A lone aspartate supplies the only charge on an otherwise largely nonpolar patch of glutaredoxin from Sedimenticola. Our binder, an antibody Fv, sits against this helix and its neighboring loops.

Target: MQIELFSSPGCGRCGETAALLEELVLDLDRADIHWRLVDVIEELDYAVALGVLATPAIAIGGRLVHTGAPGRRRLRELIEEAGDG

Starting design: VH: QVQLVQSGAEVKKPGASVKVSCKASGYTFDSFAISWVRQAPGQGIEWMGWIHPKYDAANYAQKVQGRVTMTTDRSTSTAYMDLRSLRSDDTAVYYCARNDNEIDSSGQLIFTMDVWGQGTTVTVSS VL: DVVMTQSPLSLPVTLGQPASISCRSSQSLQNSNGISLLNWFQQRPGQSPRRLIYKASTRASGVPDRFSGSGSGTDFTLKISRVEAEDVGFYYCMQTIQLPFTFGGGTKVEIK

A model of the two together, with the target as the first chain:
């Protein structure tokens, strides 16, 4: 499972979302979960391809699942829903 | 000169499918998404979705989800829209349009459609 | 979905006189930087749409300066300072703050 957090230098909520995602992935302790930060300025075409209109945004398995900064419970739900296939 | 040229008019029966082409020229095809929109006779304009050629990845409007497939052929700089299970209310002029993208200083993405194809009339009648 | 409402539906005008078209959205089109994500398109009779204005007030390249856009948030206006014969046709607003992108119902500009 690949989780992607779309961010930008001027994004006010991206730092806290990244910290939350890092914490949650460590809590889940699953070897099959990986995540990366995607800078929309450097990867604009990829952000557009997934339908990202604003940062932060979260994609799982190459599919946009959330726009905005989710709370911890919501982020866990998104990850669990993607794992259930 | 940036140009989008679409395939010719189509007449179809209900239940059939149609595939409209949109050939791009005058720019780097892989660098811009292509939107598809339609306009029924005497009606407004409806956005159907877009596809980005670099990733061959599409985003569909929910109203057409499940009946539409958007694809590209990067070797011919051509985008395609395939609409299946046609109904009479699919009768419309179908347009492709190039998405023009900006990022503002906060990293917010700004979309617009700067170049439009000439349109393809699709008529669905029994 | 964001609902876009245009008025009037039909706008008969005299050549050389101003025209004004209103567009209202069901929710704010303003992003976190204060930019309103609203576009205006022109569709002349028998032609495809043409971009006139984006970001509510930015004129697209090649668009005559008699066209101007104003407004922010939920209320927007397209103005034609002096209508010319080639300005006949339909005008549409479109929002891009969220998917799906949605258009207003259009305003027909015609010479009376």
């Amino acid at each position: 499972m690949q989780i992607e957090l779309f961010s930008s230098p001027g994004c006010g909520r991206c730092g806290e979302t990244a910290a939350l995602l890092e914490e949650l992935v460590l809590d889940l302790d699953r070897a099959d979960i990986h995540w990366r930060l995607v800078d929309v300025i450097e990867e604009l075409d990829y952000a557009v391809a997934l339908g990202v209109l604003a940062t932060p945004a979260i994609a799982i398995g190459g599919r946009l699942v959330h726009t905005g900064a989710p709370g911890r419970r919501r982020l866990r739900e998104l990850i669990e829903e993607a794992g259930d296939g | 000169q940036v140009q989008l040229v679409q395939s010719g008019a189509e007449v179809k029966k209900p239940g059939a499918s149609v595939k409209v082409s949109c050939k791009a020229s005058g720019y780097t095809f892989d660098s811009f998404a292509i939107s598809w929109v339609r306009q029924a006779p005497g009606q407004g304009i409806e956005w159907m979705g877009w596809i980005h050629p670099k990733y061959d990845a599409a985003n569909y409007a929910q109203k057409v989800q499940g009946r539409v497939t958007m694809t590209t052929d990067r070797s011919t700089s051509t985008a395609y829209m395939d609409l299946r299970s046609l109904r009479s209310d699919d009768t419309a002029v179908y347009y492709c349009a190039r998405n023009d993208n900006e990022i503002d200083s906060s990293g917010q993405l700004i979309f617009t459609m700067d170049v439009w194809g000439q349109g393809t009339t699709v008529t669905v009648s029994s | 979905d964001v609902v876009m409402t245009q008025s009037p539906l039909s706008l008969p005008v005299t050549l050389g006189q101003p025209a004004s078209i209103s567009c209202r959205s069901s929710q704010s089109l303003q992003n976190s930087n204060g930019i309103s994500l609203l576009n205006w398109f022109q569709q002349r009779p028998g032609q495809s749409p043409r971009r006139l204005i984006y970001k509510a007030s930015t004129r697209a390249s090649g668009v005559p300066d008699r066209f101007s856009g104003s407004g922010s948030g939920t209320d927007f206006t397209l103005k034609i300072s002096r209508v010319e014969a080639e300005d006949v046709g339909f005008y549409y607003c479109m929002q891009t703050i969220q998917l799906p992108f949605t258009f207003g119902g259009g305003t027909k500009v015609e010479i009376k």

All structures and binding outcomes here are computed, and none has been checked by experiment. Antibody residues carry H: (heavy) or L: (light) and are numbered sequentially along each chain; unprefixed residues are the target's. Each round modifies the best design so far and is compared with it.

## Round 1: Lysine and serine

Problem: In CDR-H3, H:Gly107 grazes Ser8, Val40 and Thr55, while H:Phe111 covers Val48 and Leu53. What does H:p.Gly107Lys/H:p.Phe111Ser do?

Solution: Predicted affinity decreases. The lysine only brushes Pro9, and the serine leaves Val48 and hardly reaches Leu53. Lost nonpolar cover may contribute, though neither substitution is tested alone.

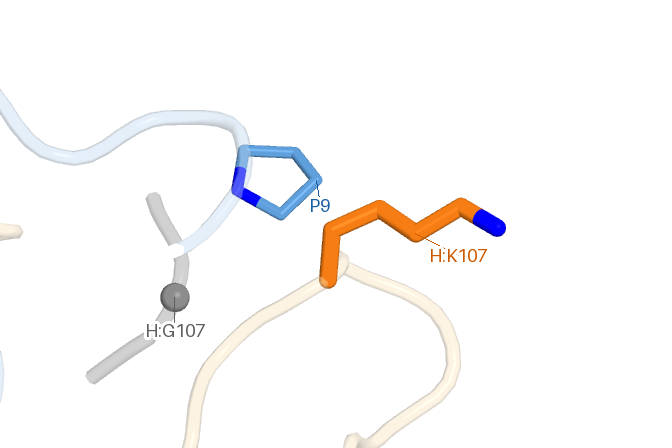
H:p.Gly107Lys near Pro9, with the old binder overlaid on the new pose: old side chain gray, new orange, target blue. In every panel, a dashed line is a polar contact in that particular model; the text follows the consensus of the predictions, so the two can differ.

## Round 2: Leucine and threonine

Problem: H:Tyr55 in CDR-H2 lies against Asp45, Tyr46 and Ala49; H:Ser106 skims Ser8, Gly10 and Cys11. How does H:p.Tyr55Leu/H:p.Ser106Thr fare?

Solution: The calculation disfavors it. Threonine meets Gly10, but leucine misses Asp45, and H:His52 loses its hydrogen bond there, suggesting a looser hold on the helix.

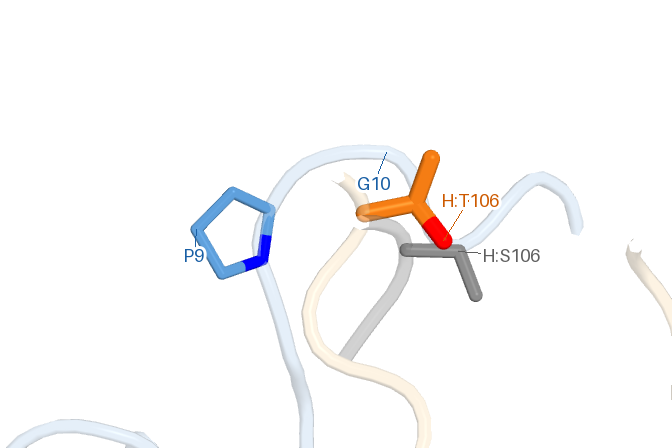
H:p.Ser106Thr beside Pro9 and Gly10.

## Round 3: Tryptophan and arginine

Problem: With H:Tyr55 on the helix and H:Gly107 near Thr55, what follows from H:p.Tyr55Trp/H:p.Gly107Arg?

Solution: Predicted affinity is far lower. The complex cannot be modelled reliably, so contacts offer no explanation.

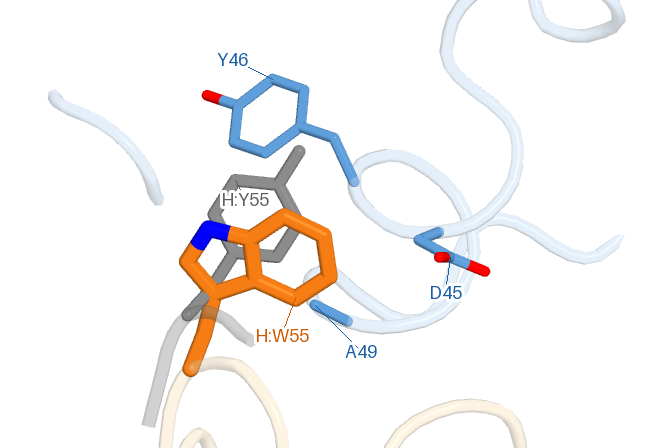
H:p.Tyr55Trp with Asp45, Tyr46 and Ala49.

## Round 4: Two amides

Problem: H:Asn59 hydrogen-bonds to the Ala49 backbone, and H:Gln108 rests on Ala54. What about H:p.Asn59Ile/H:p.Gln108Asn?

Solution: Predicted affinity increases, and both substitutions carry forward. Isoleucine settles against Leu50 and Gly51, asparagine touches Leu53 and Ala54 only lightly, and H:Ile103 gains Val40. Added nonpolar contact plausibly outweighs the lost bond.

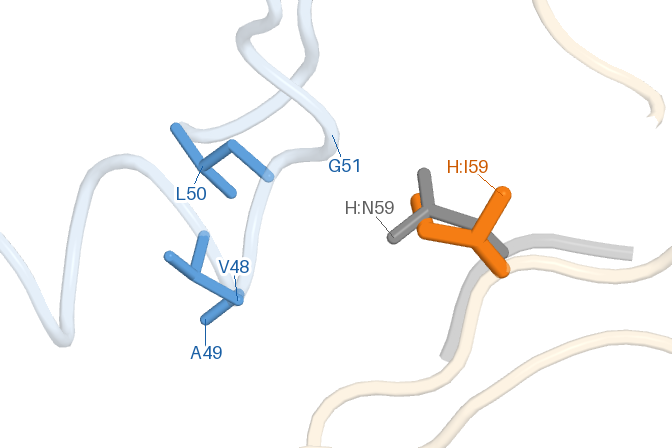
H:p.Asn59Ile beside Val48, Ala49, Leu50 and Gly51.

## Round 5: Isoleucine and phenylalanine

Problem: The H:Gly107 backbone now bonds to Thr55. H:Leu109 contacts Leu44, Val52 and Leu53, pairing backbones with the last. How does H:p.Gly107Ile/H:p.Leu109Phe compare?

Solution: Predicted affinity is lower. Isoleucine reaches Ser8 and Ile41, and phenylalanine adds Val40 and Val48, but the Thr55 bond disappears, as does one from H:Trp50 to the Val48 backbone. The bulk may displace neighbors.

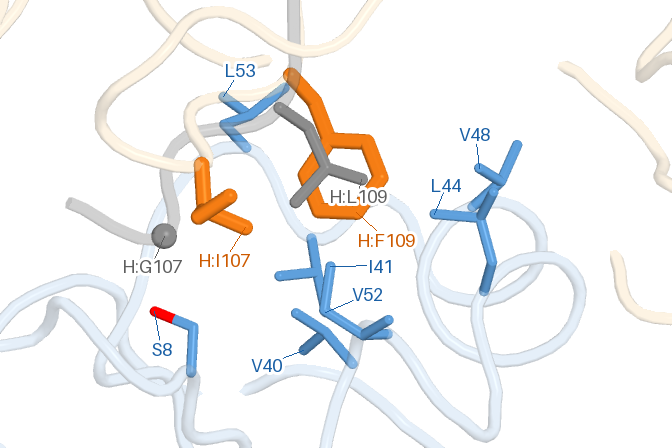
H:p.Gly107Ile/H:p.Leu109Phe among Ser8, Val40, Ile41, Leu44, Val48, Val52 and Leu53.

## Round 6: Position 109

Problem: H:Leu109 sits among Leu44, Val52 and Leu53. What happens with the similarly sized but polar H:p.Leu109Asn?

Solution: The calculation strongly disfavors it. Asparagine keeps the Leu53 pairing and bonds to the Val52 backbone, but leaves Leu44. An amide is probably costly to bury in such oily surroundings.

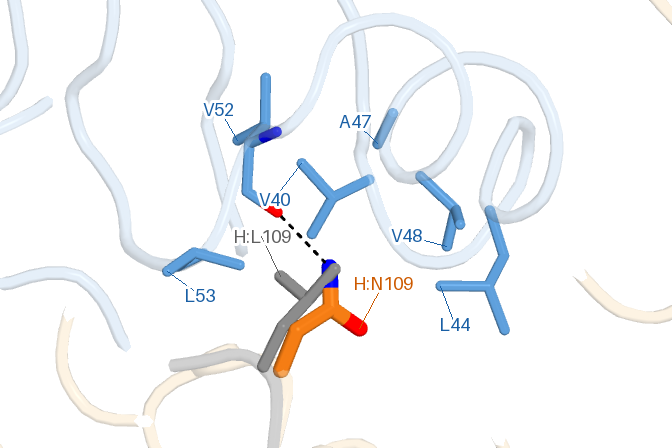
H:p.Leu109Asn with Val40, Leu44, Ala47, Val48, Val52 and Leu53.

## Round 7: Lysine and tyrosine

Problem: H:His52 bonds to Asp45 and touches Val48 and Ala49; H:Asn108 skirts Leu53 and Ala54. What comes of H:p.His52Lys/H:p.Asn108Tyr?

Solution: Predicted affinity decreases sharply. Lysine forms a salt bridge with Asp45 but abandons Val48, while tyrosine leans on Ala54. Charge pairing may not replace histidine's fit, though either substitution could be responsible.

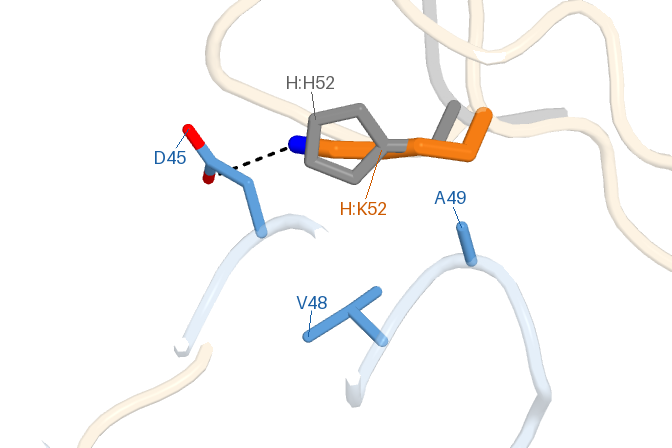
H:p.His52Lys near Asp45, Val48 and Ala49.

## Round 8: Both chains

Problem: H:Phe111 covers Val48 and Leu53, and L:Leu99 in CDR-L3 just reaches Gly51 and Leu53. How does H:p.Phe111Tyr/L:p.Leu99Phe do?

Solution: The pair is favored by the calculation and joins the best design so far. Tyrosine keeps the ring contacts and bonds to the Val52 backbone; phenylalanine presses against Gly51 and Leu53. Together these apparently offset the hydrogen bonds that H:Trp50 and H:His52 lose.

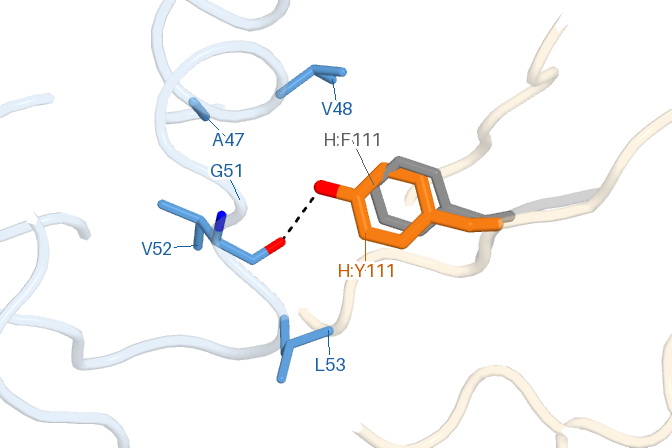
H:p.Phe111Tyr with Ala47, Val48, Gly51, Val52 and Leu53.

## Round 9: Arginine at 55

Problem: H:Tyr55 spans Asp45, Tyr46 and Ala49. What does the positive charge of H:p.Tyr55Arg bring?

Solution: Predicted affinity is much lower. Arginine retains only Tyr46 and forms no salt bridge. The flat ring probably covers this helix better than a flexible chain.

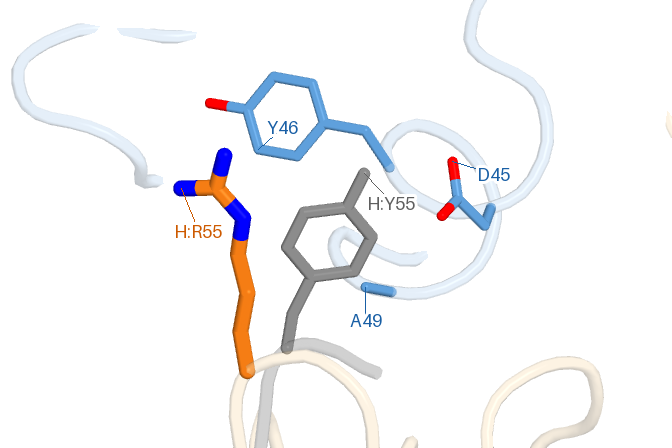
H:p.Tyr55Arg near Asp45, Tyr46 and Ala49.

## Round 10: Tyrosine and leucine

Problem: H:His52 contacts Asp45, Val48 and Ala49, and L:Ile97 grazes Leu53. Where does H:p.His52Tyr/L:p.Ile97Leu lead?

Solution: Predicted affinity decreases. Tyrosine keeps those contacts and bonds to Asp45, and leucine remains peripheral, but H:Gly107 loses its backbone pairing with Thr55. The larger ring may shift the pose.

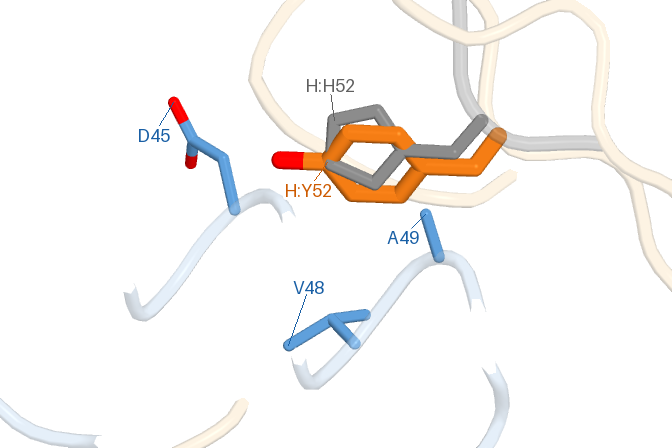
H:p.His52Tyr beside Asp45, Val48 and Ala49.

## Round 11: Branched side chains

Problem: H:Ile103 touches Val40, Ile41 and Leu44, while H:Gly107 bonds to Thr55. What is the effect of H:p.Ile103Leu/H:p.Gly107Ile?

Solution: Predicted affinity is about the same, and neither is kept. Leucine holds only Leu44, while isoleucine adds Gly10 and Cys11 and preserves the Thr55 backbone pairing. Gains and losses seem to cancel.

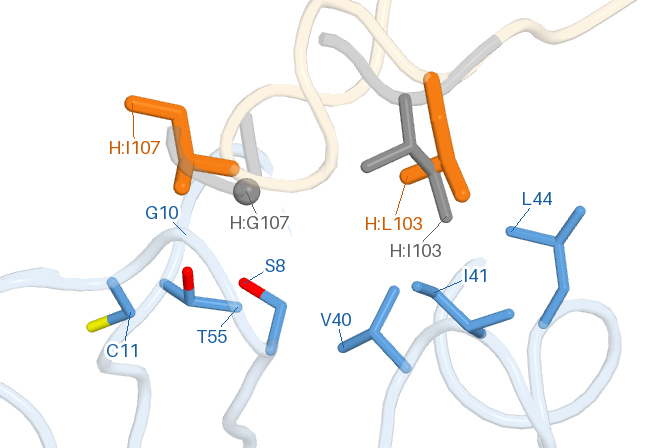
H:p.Ile103Leu/H:p.Gly107Ile among Ser8, Gly10, Cys11, Val40, Ile41, Leu44 and Thr55.

## Round 12: Lysine at 55

Problem: H:Tyr55 still lies across Asp45, Tyr46 and Ala49. How does H:p.Tyr55Lys fare?

Solution: It is disfavored by the calculation. Lysine keeps Tyr46 and Ala49 but, like leucine and arginine, loses Asp45. A nearby opposite charge evidently does not guarantee a salt bridge.

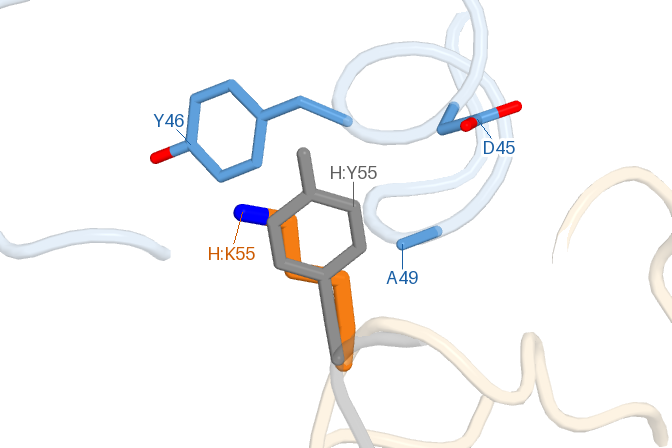
H:p.Tyr55Lys with Asp45, Tyr46 and Ala49.

## Round 13: Two serines

Problem: H:Ser31 in CDR-H1 brushes Asp45; H:Ser106 skims Ser8, Gly10, Cys11 and Thr55. What does H:p.Ser31Gly/H:p.Ser106Asn do?

Solution: Predicted affinity is essentially unchanged, so the serines stay. The replacements make the same faint contacts, suggesting that these rim positions contribute little.

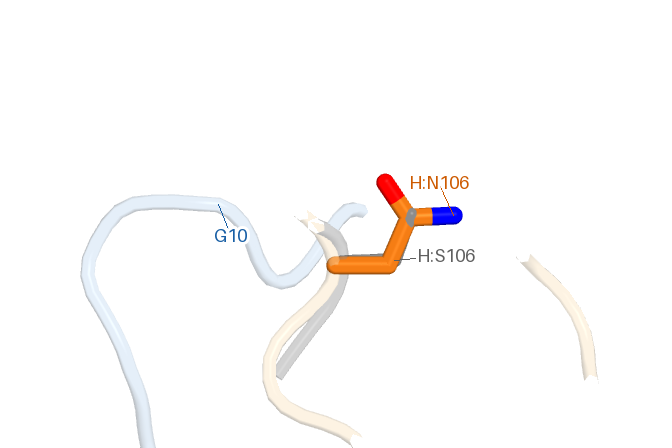
H:p.Ser106Asn near Gly10.

## Round 14: Position 52

Problem: H:His52 rests against Asp45, Val48 and Ala49. What follows from the nonpolar H:p.His52Ile?

Solution: Predicted affinity decreases steeply. Isoleucine touches the same residues, so contacts do not explain the drop. Histidine's compact, flat, polar ring may simply fit better beside Asp45.

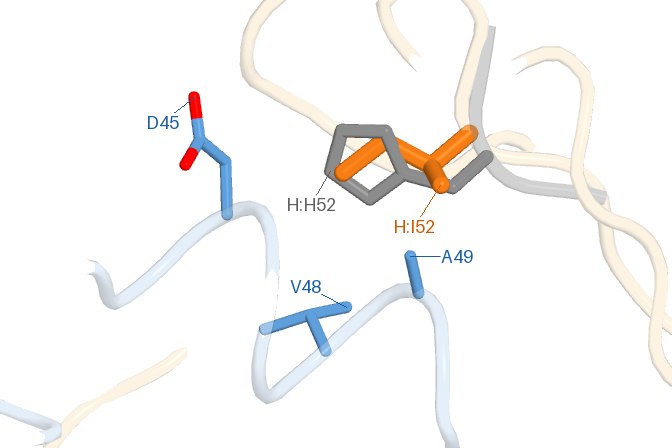
H:p.His52Ile beside Asp45, Val48 and Ala49.

## Round 15: Position 101

Problem: H:Asn101 in CDR-H3 makes only glancing contact with Leu44 and Val48. How does H:p.Asn101Val compare?

Solution: Predicted affinity is higher, and the substitution carries forward. Valine nestles against both residues, probably because a small hydrocarbon suits them better than an amide, complementing the lesson of round 6.

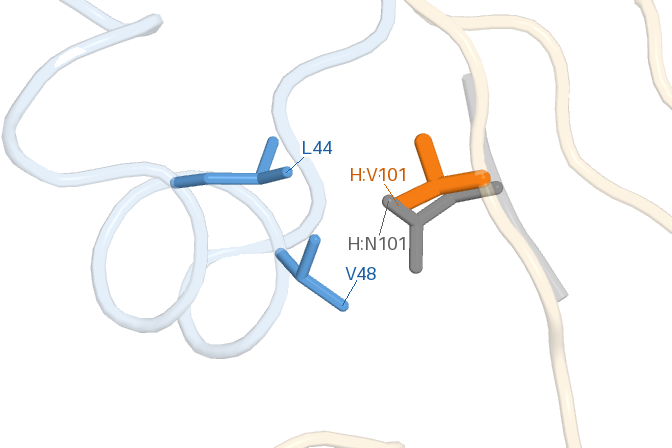
H:p.Asn101Val with Leu44 and Val48.

## Round 16: Position 107

Problem: H:Gly107 hydrogen-bonds to Thr55 through its backbone. What happens with H:p.Gly107Glu?

Solution: The calculation disfavors it. Glutamate bonds to Ser8 and touches Gly10, but the Thr55 bonds vanish, which likely costs more than the side chain gains.

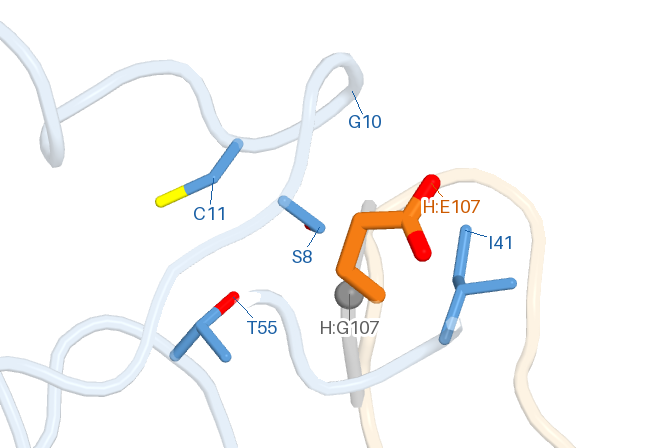
H:p.Gly107Glu among Ser8, Gly10, Cys11, Ile41 and Thr55.

## What this target wants

The best design overall comes from round 15 and carries H:p.Asn59Ile/H:p.Gln108Asn/H:p.Asn101Val/H:p.Phe111Tyr/L:p.Leu99Phe. Its predicted affinity is far higher than the starting design's, and its interface is modelled with confidence.

Final design: VH: QVQLVQSGAEVKKPGASVKVSCKASGYTFDSFAISWVRQAPGQGIEWMGWIHPKYDAAIYAQKVQGRVTMTTDRSTSTAYMDLRSLRSDDTAVYYCARNDVEIDSSGNLIYTMDVWGQGTTVTVSS VL: DVVMTQSPLSLPVTLGQPASISCRSSQSLQNSNGISLLNWFQQRPGQSPRRLIYKASTRASGVPDRFSGSGSGTDFTLKISRVEAEDVGFYYCMQTIQFPFTFGGGTKVEIK

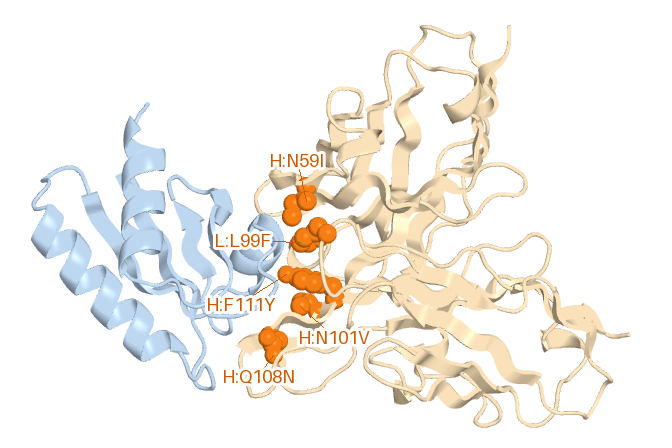
The final complex, with the target pale blue, the binder pale orange and substituted side chains as orange spheres.

The predictions favor aliphatic side chains at H:Val101, H:Ile103 and H:Leu109 over the nonpolar surface running from Val40 to Leu53. Around Leu53 they favor the aromatic combination of H:Tyr111 and L:Phe99, with the tyrosine also bonding to the Val52 backbone. CDR-H3 is further anchored by backbone bonds from H:Leu109 to Leu53 and from H:Gly107 to Thr55.

On the helix, the predictions favor keeping the rings of H:His52 and H:Tyr55, with H:Lys54 supplying the salt bridge to Asp45 and H:Trp50 covering Val48. They disfavor extra positive charge at H:52 or H:55, a polar amide at H:109, charged side chains at H:107, and new contacts that come at the expense of the Thr55 backbone pairing.